The target is a response regulator from unclassified Desulfobacteraceae, possibly one domain of it.

Target sequence: MKKIKVMLVDDEEEFVTTLSERIKMRNFSSSVAFNGEQALQIVNDQVPDIMILDLKMPGIDGMEVLRRVKKAYPKVQVIILTGHGSEKDKKEALSLGAFGYLQKPVQIDELIRHIVKAHGAVADDT

Starting nanobody, numbered sequentially along the chain: DVQLVESGGGLVQPGGSLRLSCAASESISSFQFMAWYRQGPGEQRELVAVIFSDGTTFYADSVKGRFTISRDNAKNMVYLLMSNLRPEDTAVYYCNRDVGSPWGQGTQVTVSS

Predicted starting complex, target first:
Amino acid sequence: MKKIKVMLVDDEEEFVTTLSERIKMRNFSSSVAFNGEQALQIVNDQVPDIMILDLKMPGIDGMEVLRRVKKAYPKVQVIILTGHGSEKDKKEALSLGAFGYLQKPVQIDELIRHIVKAHGAVADDT
Amino acid sequence: DVQLVESGGGLVQPGGSLRLSCAASESISSFQFMAWYRQGPGEQRELVAVIFSDGTTFYADSVKGRFTISRDNAKNMVYLLMSNLRPEDTAVYYCNRDVGSPWGQGTQVTVSS
Repeated sequence: MKKIKVMLVDDEEEFVTTLSERIKMRNFSSSVAFNGEQALQIVNDQVPDIMILDLKMPGIDGMEVLRRVKKAYPKVQVIILTGHGSEKDKKEALSLGAFGYLQKPVQIDELIRHIVKAHGAVADDT
Repeated sequence: DVQLVESGGGLVQPGGSLRLSCAASESISSFQFMAWYRQGPGEQRELVAVIFSDGTTFYADSVKGRFTISRDNAKNMVYLLMSNLRPEDTAVYYCNRDVGSPWGQGTQVTVSS
């Protein structure tokens, strides 16, 4: 039985680890990355269905991760989850192909609804 | 492997109603959620409705107040009752569950004047 694969990318390690466990409790598979470089490496090895991505990270930031992931893996659905977003950041992320843009804090049920929505929106090869 | 089979689609006039069915090959009582999606020609598949195991429901704004998702665990069925149908509801409708099951063929709903 193949679980929907959710990858979380956020440099706030306790937050992202706690969120990952809550997502697993909802019957998703979950992996975590604590920075953009790690995220890009993991994506090449284990392509997720959904990426939950913070924008402000040291090194390669979230906007650059989004750009690279959507270029290389256009079926990966990226949902931005950030505490440091502007309307300019939101418009840019959506124009780069982010499926959604959420502000921290987020309730787990709201995040799961976005994950379900994004999963169903993937263009497929029917 | 769980197989999901959609049925109940058809041609209907604006303002009409249809009930879609999703038959599961095994018990749905253990699924965290079931959902209906739809896809129009050349469009992305979009979420229409979700029902969670605790009975909580969610609807896309475009269908809220017109569509009702429900389930019958004894029959392993999930339903989508669609009322007051509009031409923009024309799409292939698919159900799926809380894990990555293969998409079925779906069921076509056509709303035309």

Nothing here is measured: every structure and every effect on binding is a model's prediction.

## Design 1: Position 98

The Asp98 to Glu variant's affinity probably sinks below that of the parent sequence, meaning the best design so far, here the starting nanobody. The mutation lengthens an acidic side chain in the binder's CDR3 loop. Neither version docks convincingly, so no contact explains the drop.

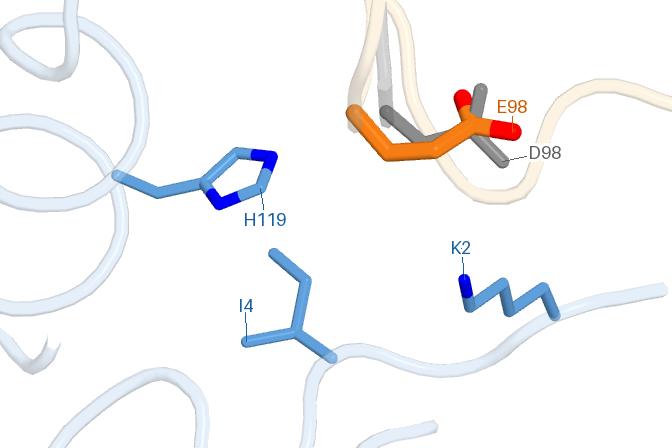
Asp98 to Glu with target Lys2, Ile4 and His119, showing the old side chain in gray, the new in orange and target residues in blue. The close-ups each come from a single predicted structure, whose polar contacts are dashed; the description keeps to bonds found in a majority of the models.

## Design 2: Positions 97 and 100

Once Arg97 to Lys and Gly100 to Tyr are made, the binder is expected to grip the target more loosely. CDR3 keeps its positive charge and trades a flexible glycine for a bulky ring, but its placement remains uncertain.

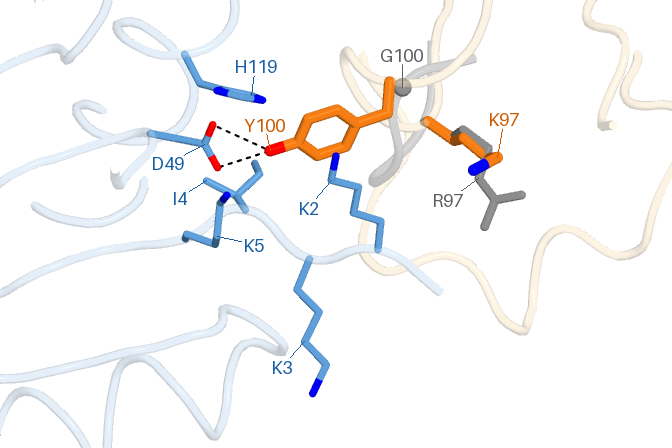
Arg97 to Lys and Gly100 to Tyr with target Lys2, Asp49 and His119.

## Design 3: Positions 33 and 98

Predicted affinity for the variant with Phe33 to Val and Asp98 to Ser goes down. CDR1 loses an aromatic ring and CDR3 a negative charge. Without a reliable pose, neither loss can be tied to an interaction.

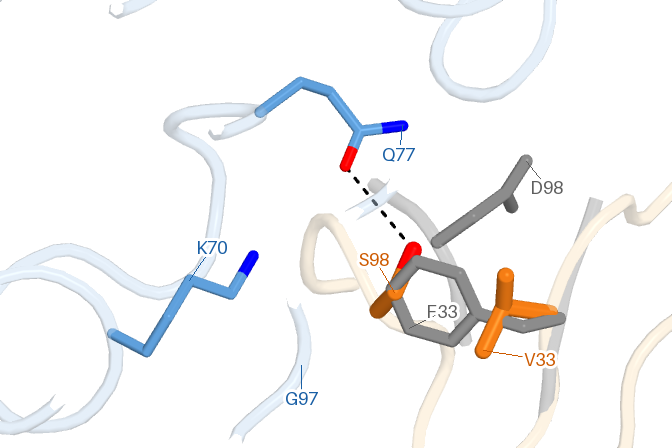
Phe33 to Val and Asp98 to Ser with target Lys70, Gln77 and Gly97.

## Design 4: Positions 35 and 100

The modelled consequence of Ala35 to Ser and Gly100 to Pro is weakened binding. Serine adds a hydroxyl to CDR1 and proline restricts the CDR3 backbone, yet no dependable binding mode emerges.

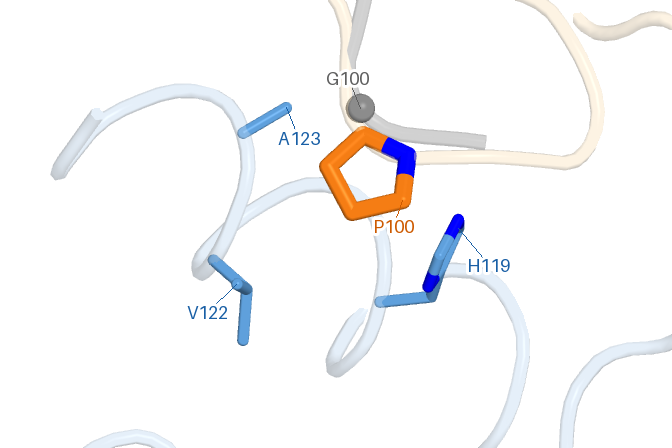
Gly100 to Pro with target His119, Val122 and Ala123.

## Design 5: Position 58

The Phe58 to His variant's affinity probably falls short of the parent sequence's. A smaller, more polar ring replaces a hydrophobic one in CDR2. The docking is too uncertain to say why that hurts.

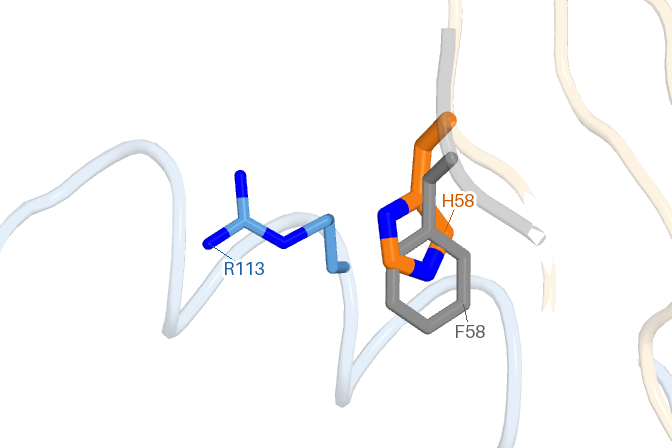
Phe58 to His with target Arg113.

## Design 6: Positions 32 and 33

With Gln32 to Pro and Phe33 to Tyr in place, the binder is predicted to hold the target less tightly. CDR1 loses a hydrogen-bonding amide and gains a hydroxyl next door. The pose stays unresolved, and the starting nanobody remains the parent sequence.

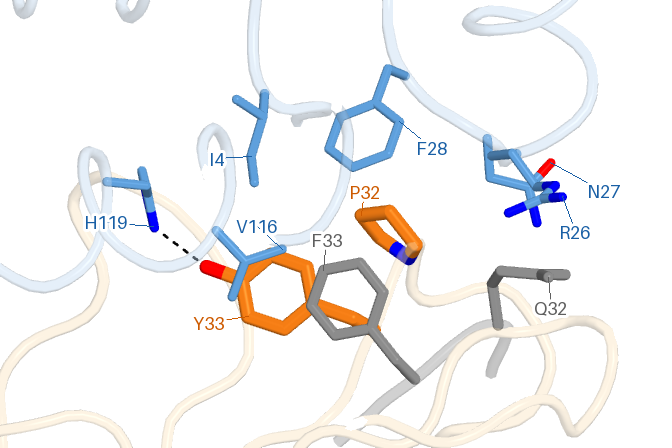
Gln32 to Pro and Phe33 to Tyr with target Arg26, Asn27, Phe28 and Val116.

## Design 7: Positions 97 and 100

Predicted affinity for the variant with Arg97 to Ser and Gly100 to Asp goes up, and a credible pose appears. The binder's Ser97 grazes target Ile4 and His119. Its Asp100 rests against target Lys2 and forms a backbone-to-backbone hydrogen bond with it, although the like charge of target Asp49 lies close.

A more negative CDR3 plausibly suits the target's lysine-rich N-terminus, and removing arginine may relieve crowding. Neither mutation can be credited alone, and both enter the parent sequence.

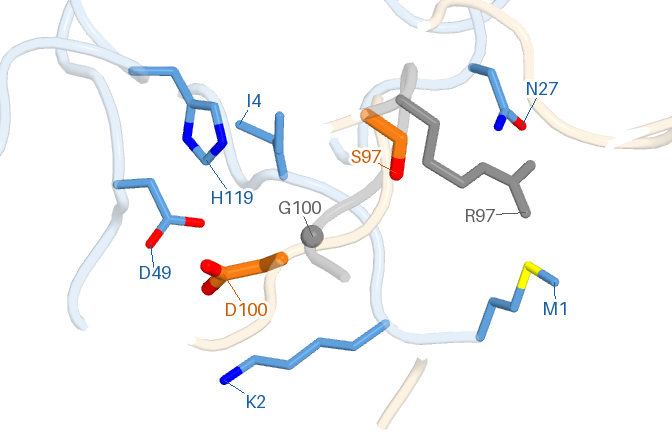
Arg97 to Ser and Gly100 to Asp with target Lys2, Ile4, Asp49 and His119.

## Design 8: Positions 31 and 52

The expected consequence of Phe31 to Ser and Phe52 to Tyr is greatly weakened binding. In the parent sequence, Phe31 of CDR1 lies against target Met1 and Phe52 of CDR2 against target Ile112. Both hydrophobic contacts are disturbed at once, by removing one ring and making the other more polar, which may be why the variant no longer docks reliably.

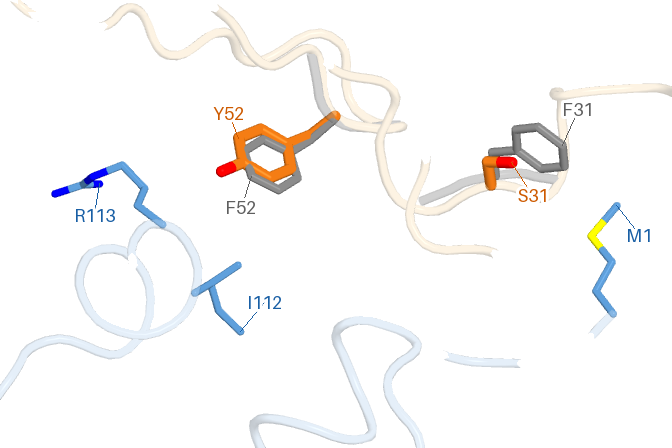
Phe31 to Ser and Phe52 to Tyr with target Met1, Ile112 and Arg113.

## Design 9: Positions 26 and 58

The affinity of the variant with Glu26 to Tyr and Phe58 to Ile probably drops below the parent sequence's. In CDR1, Glu26 brushes target Met1, whereas Tyr26 finds no lasting partner. The binder's Phe58 lies along target Arg113 and Lys117, while Ile58 meets Ile112 and Arg113.

The pose shifts. Binder Gln32 gains hydrogen bonds to the backbone of target Ile4 and Asn27, and binder Leu47 reaches target Arg113, but binder Tyr37 leaves target Gly120. New hydrogen bonds need not mean a better fit overall.

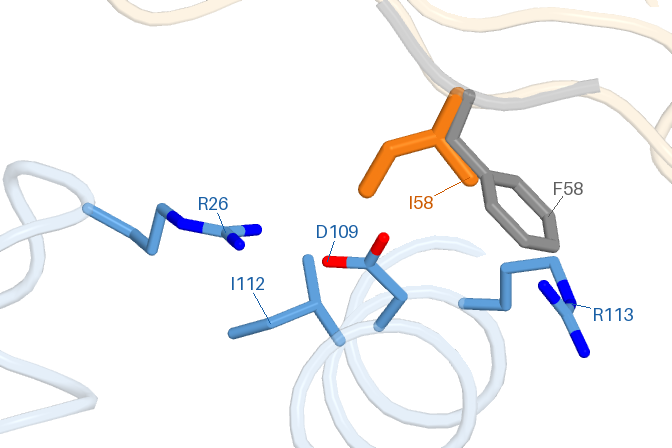
Phe58 to Ile with target Arg26, Asp109, Ile112 and Arg113.

## Design 10: Position 96

Once Asn96 to Gly is made, the binder is predicted to grip the target more tightly. Asn96, at the base of CDR3, only skims target His119, and glycine makes no steady contact, so contacts do not explain the gain. Removing the side chain may let the loop settle more comfortably. Gly96 joins the parent sequence.

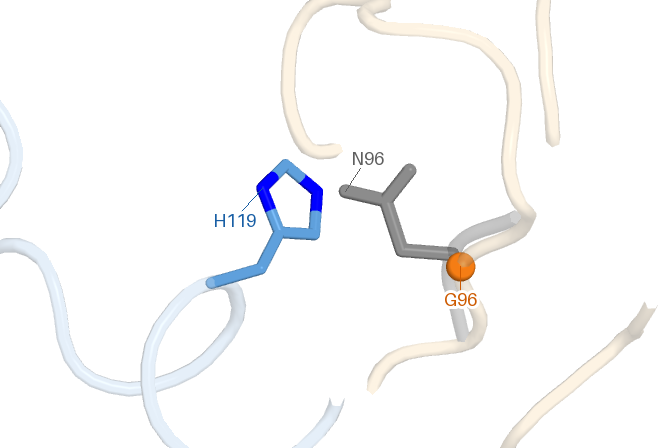
Asn96 to Gly with target His119.

## Design 11: Position 100

Predicted affinity for the Asp100 to Lys variant stays about the same. The binder's Lys100 keeps the backbone hydrogen bond and packing with target Lys2, and replaces a likely repulsion from target Asp49 with a salt bridge. Binder Arg45 also gains a hydrogen bond to the backbone of target Val122.

However, Lys100 loses contact with target Ile4 and approaches the positive target Lys5. This mixed surface seems to offer either charge both a partner and a penalty. The parent sequence keeps Asp100.

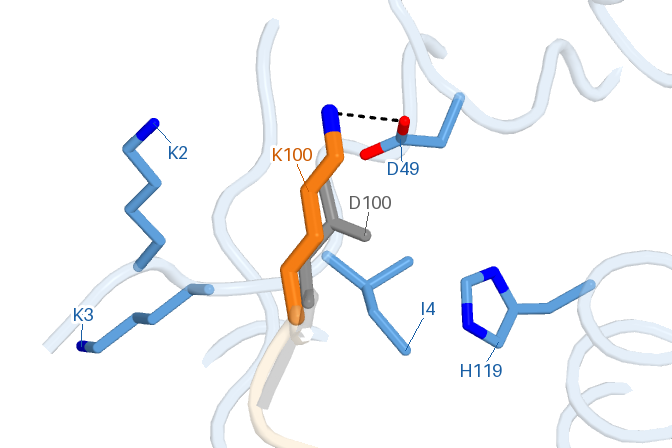
Asp100 to Lys with target Lys2, Ile4 and Asp49.

## Design 12: Positions 52 and 100

The computed consequence of Phe52 to Leu and Asp100 to Arg is much weaker binding. The binder's Leu52 gives up target Ile112 and just grazes Arg26. Its Arg100 abandons target Lys2 and Ile4, hydrogen bonding to His119 and lying against Val122 instead.

As the pose shifts, binder Gln32 trades target Arg26 for Lys3 and backbone hydrogen bonds with Ile4 and Asn27. Binder Val2 loses target Met1, and binder Phe33 loses target Phe28. The lost hydrophobic packing probably outweighs the new bonds, though either mutation could be responsible.

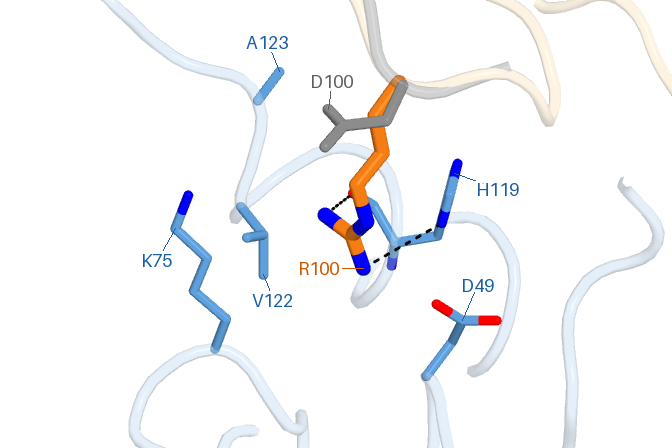
Asp100 to Arg with target Asp49, His119 and Val122.

## Design 13: Positions 35 and 100

The affinity of the variant with Ala35 to Ile and Asp100 to Glu probably sinks far below the parent sequence's. The binder's Ala35 lightly touches target Val116, and its Asp100 engages target Lys2 and Ile4. With both enlarged, no trustworthy pose remains. Isoleucine may crowd the interface, or glutamate may fit poorly beside target Asp49.

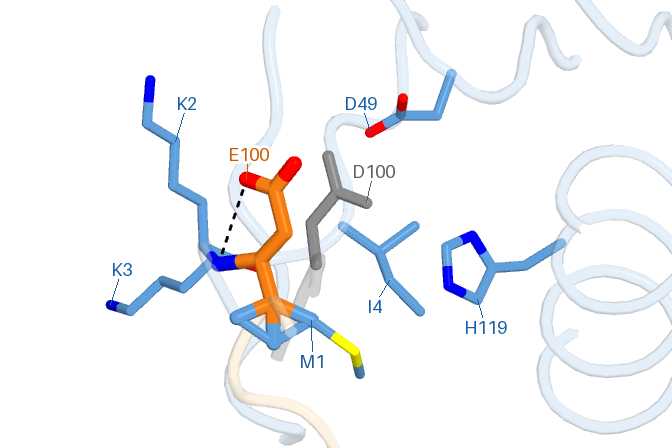
Asp100 to Glu with target Lys2, Ile4 and Asp49.

## Design 14: Positions 35 and 97

With Ala35 to Val and Ser97 to Ala in place, the binder is expected to hold the target far more loosely. Its Val35 makes no more of target Val116 than alanine does, and its Ala97 swaps faint contacts with target Ile4 and His119 for one with Met1. Binder Val2 comes off target Met1, and binder Leu47 off target Val116. Extra bulk at 35 may prop the surfaces apart, but the missing hydroxyl at 97 could also matter.

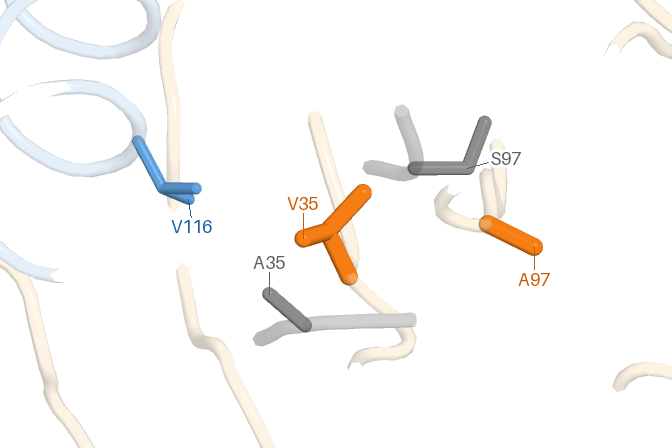
Ala35 to Val and Ser97 to Ala with target Val116.

## Design 15: Position 52

Predicted affinity for the Phe52 to Met variant goes down sharply. The binder's Met52 still touches target Ile112, but other contacts change. Binder Phe58 exchanges target Lys117 for Asp109, binder Arg45 leaves target Gly120, and binder Asp100 loses its backbone bond to target Lys2. This single mutation suggests that hydrophobicity is not enough here: the rigid phenyl ring may help seat the whole binder.

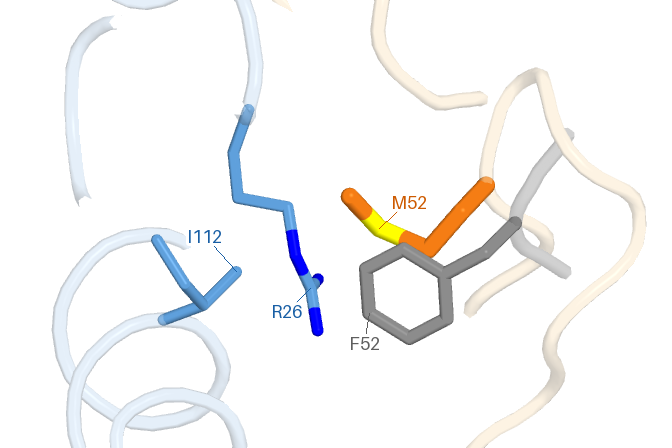
Phe52 to Met with target Arg26 and Ile112.

## Design 16: Position 32

The modelled consequence of Gln32 to Lys is severely weakened binding. The binder's neutral Gln32 nestles against target Arg26 and Asn27, whereas Lys32 keeps only Asn27. Repulsion between lysine and arginine is a plausible cause.

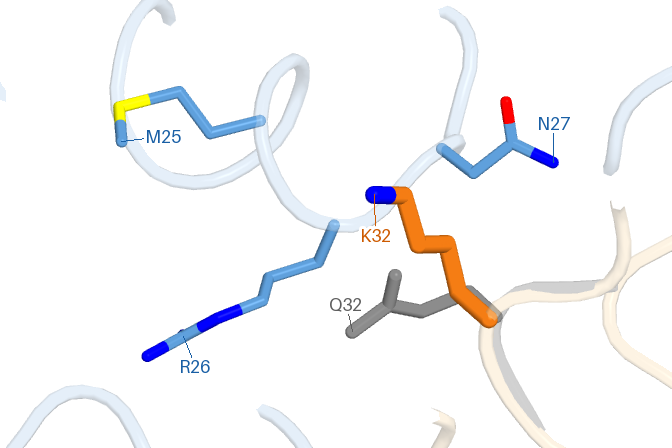
Gln32 to Lys with target Met25, Arg26 and Asn27.

## Design 17: Positions 33 and 98

The affinity of the variant with Phe33 to Trp and Asp98 to Glu probably rises above the parent sequence's. The binder's Trp33 keeps phenylalanine's contacts with target Phe28 and Val116 and extends to Ile4, apparently covering this hydrophobic patch more fully. Its Glu98 retains the hydrogen bond to target Asn27 and adds packing against it.

Glu98 alone is predicted to be unfavorable in design 1, but that background lacks a settled pose, so it cannot apportion the credit here. Both mutations are carried forward.

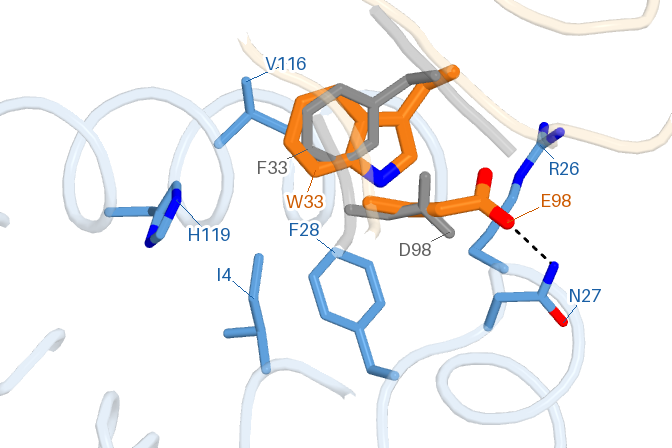
Phe33 to Trp and Asp98 to Glu with target Ile4, Asn27, Phe28 and Val116.

## Design 18: Positions 58 and 100

Once Phe58 to Leu and Asp100 to Thr are made, the binder is predicted to grip the target much more loosely. Its Leu58 meets target Asp109 where phenylalanine meets Arg113. In this parent sequence, Asp100 has a salt bridge and backbone bond to target Lys2, plus packing on Lys2 and Ile4, while Thr100 holds none of these. Binder Trp103 also loses target His119. Both changes may contribute, and neither is kept.

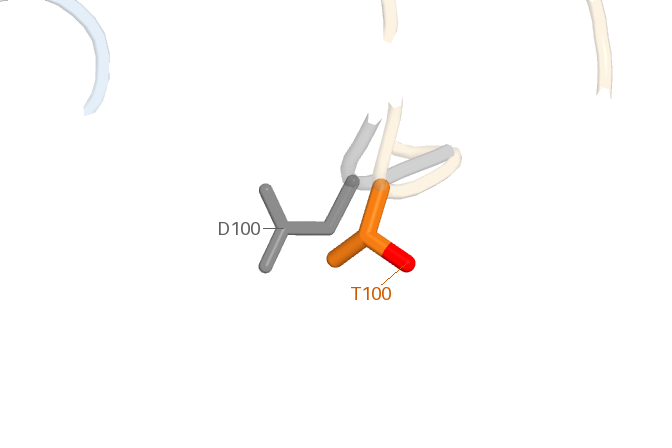
Asp100 to Thr, with no target residue close enough to be drawn.

## What the target wants

The best overall is design 17, which carries Phe33 to Trp, Asn96 to Gly, Arg97 to Ser, Asp98 to Glu and Gly100 to Asp. It is predicted to bind far better than the starting nanobody, with a confidently modelled interface.

Final sequence: DVQLVESGGGLVQPGGSLRLSCAASESISSFQWMAWYRQGPGEQRELVAVIFSDGTTFYADSVKGRFTISRDNAKNMVYLLMSNLRPEDTAVYYCGSEVDSPWGQGTQVTVSS

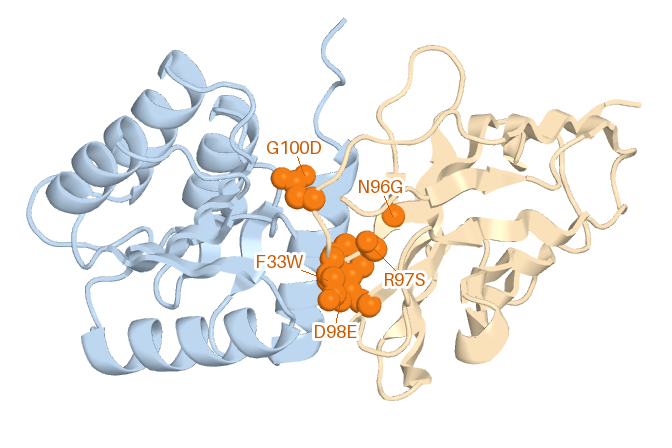
The final complex, with the target in pale blue, the binder in pale orange and the mutated side chains as orange spheres.

The predictions favor aromatic residues on the binder: Trp33 over target Ile4, Phe28 and Val116, Phe52 against target Arg26 and Ile112, and Phe58 along target Arg113. The framework extends this surface. Its Tyr37 hydrogen bonds to the backbone of target Val116, Leu47 covers target Val116 and Lys117, Trp103 covers target His119 and Gly120, and Arg45 pairs with target Asp124.

In CDR3, they favor small residues at 96 and 97, glutamate at 98 (alongside Trp33) to meet target Asn27, and a residue at 100 that preserves the backbone bond to target Lys2, as aspartate and lysine both do. Binder Val2 and Val99 rest on target Met1, and neutral binder Gln32 suits target Arg26 and Asn27.

They disfavor a positive charge at binder position 32 and replacing the phenyl rings at 52 or 58. Enlarging binder Ala35 also looks unwise, although that evidence comes only from paired mutations.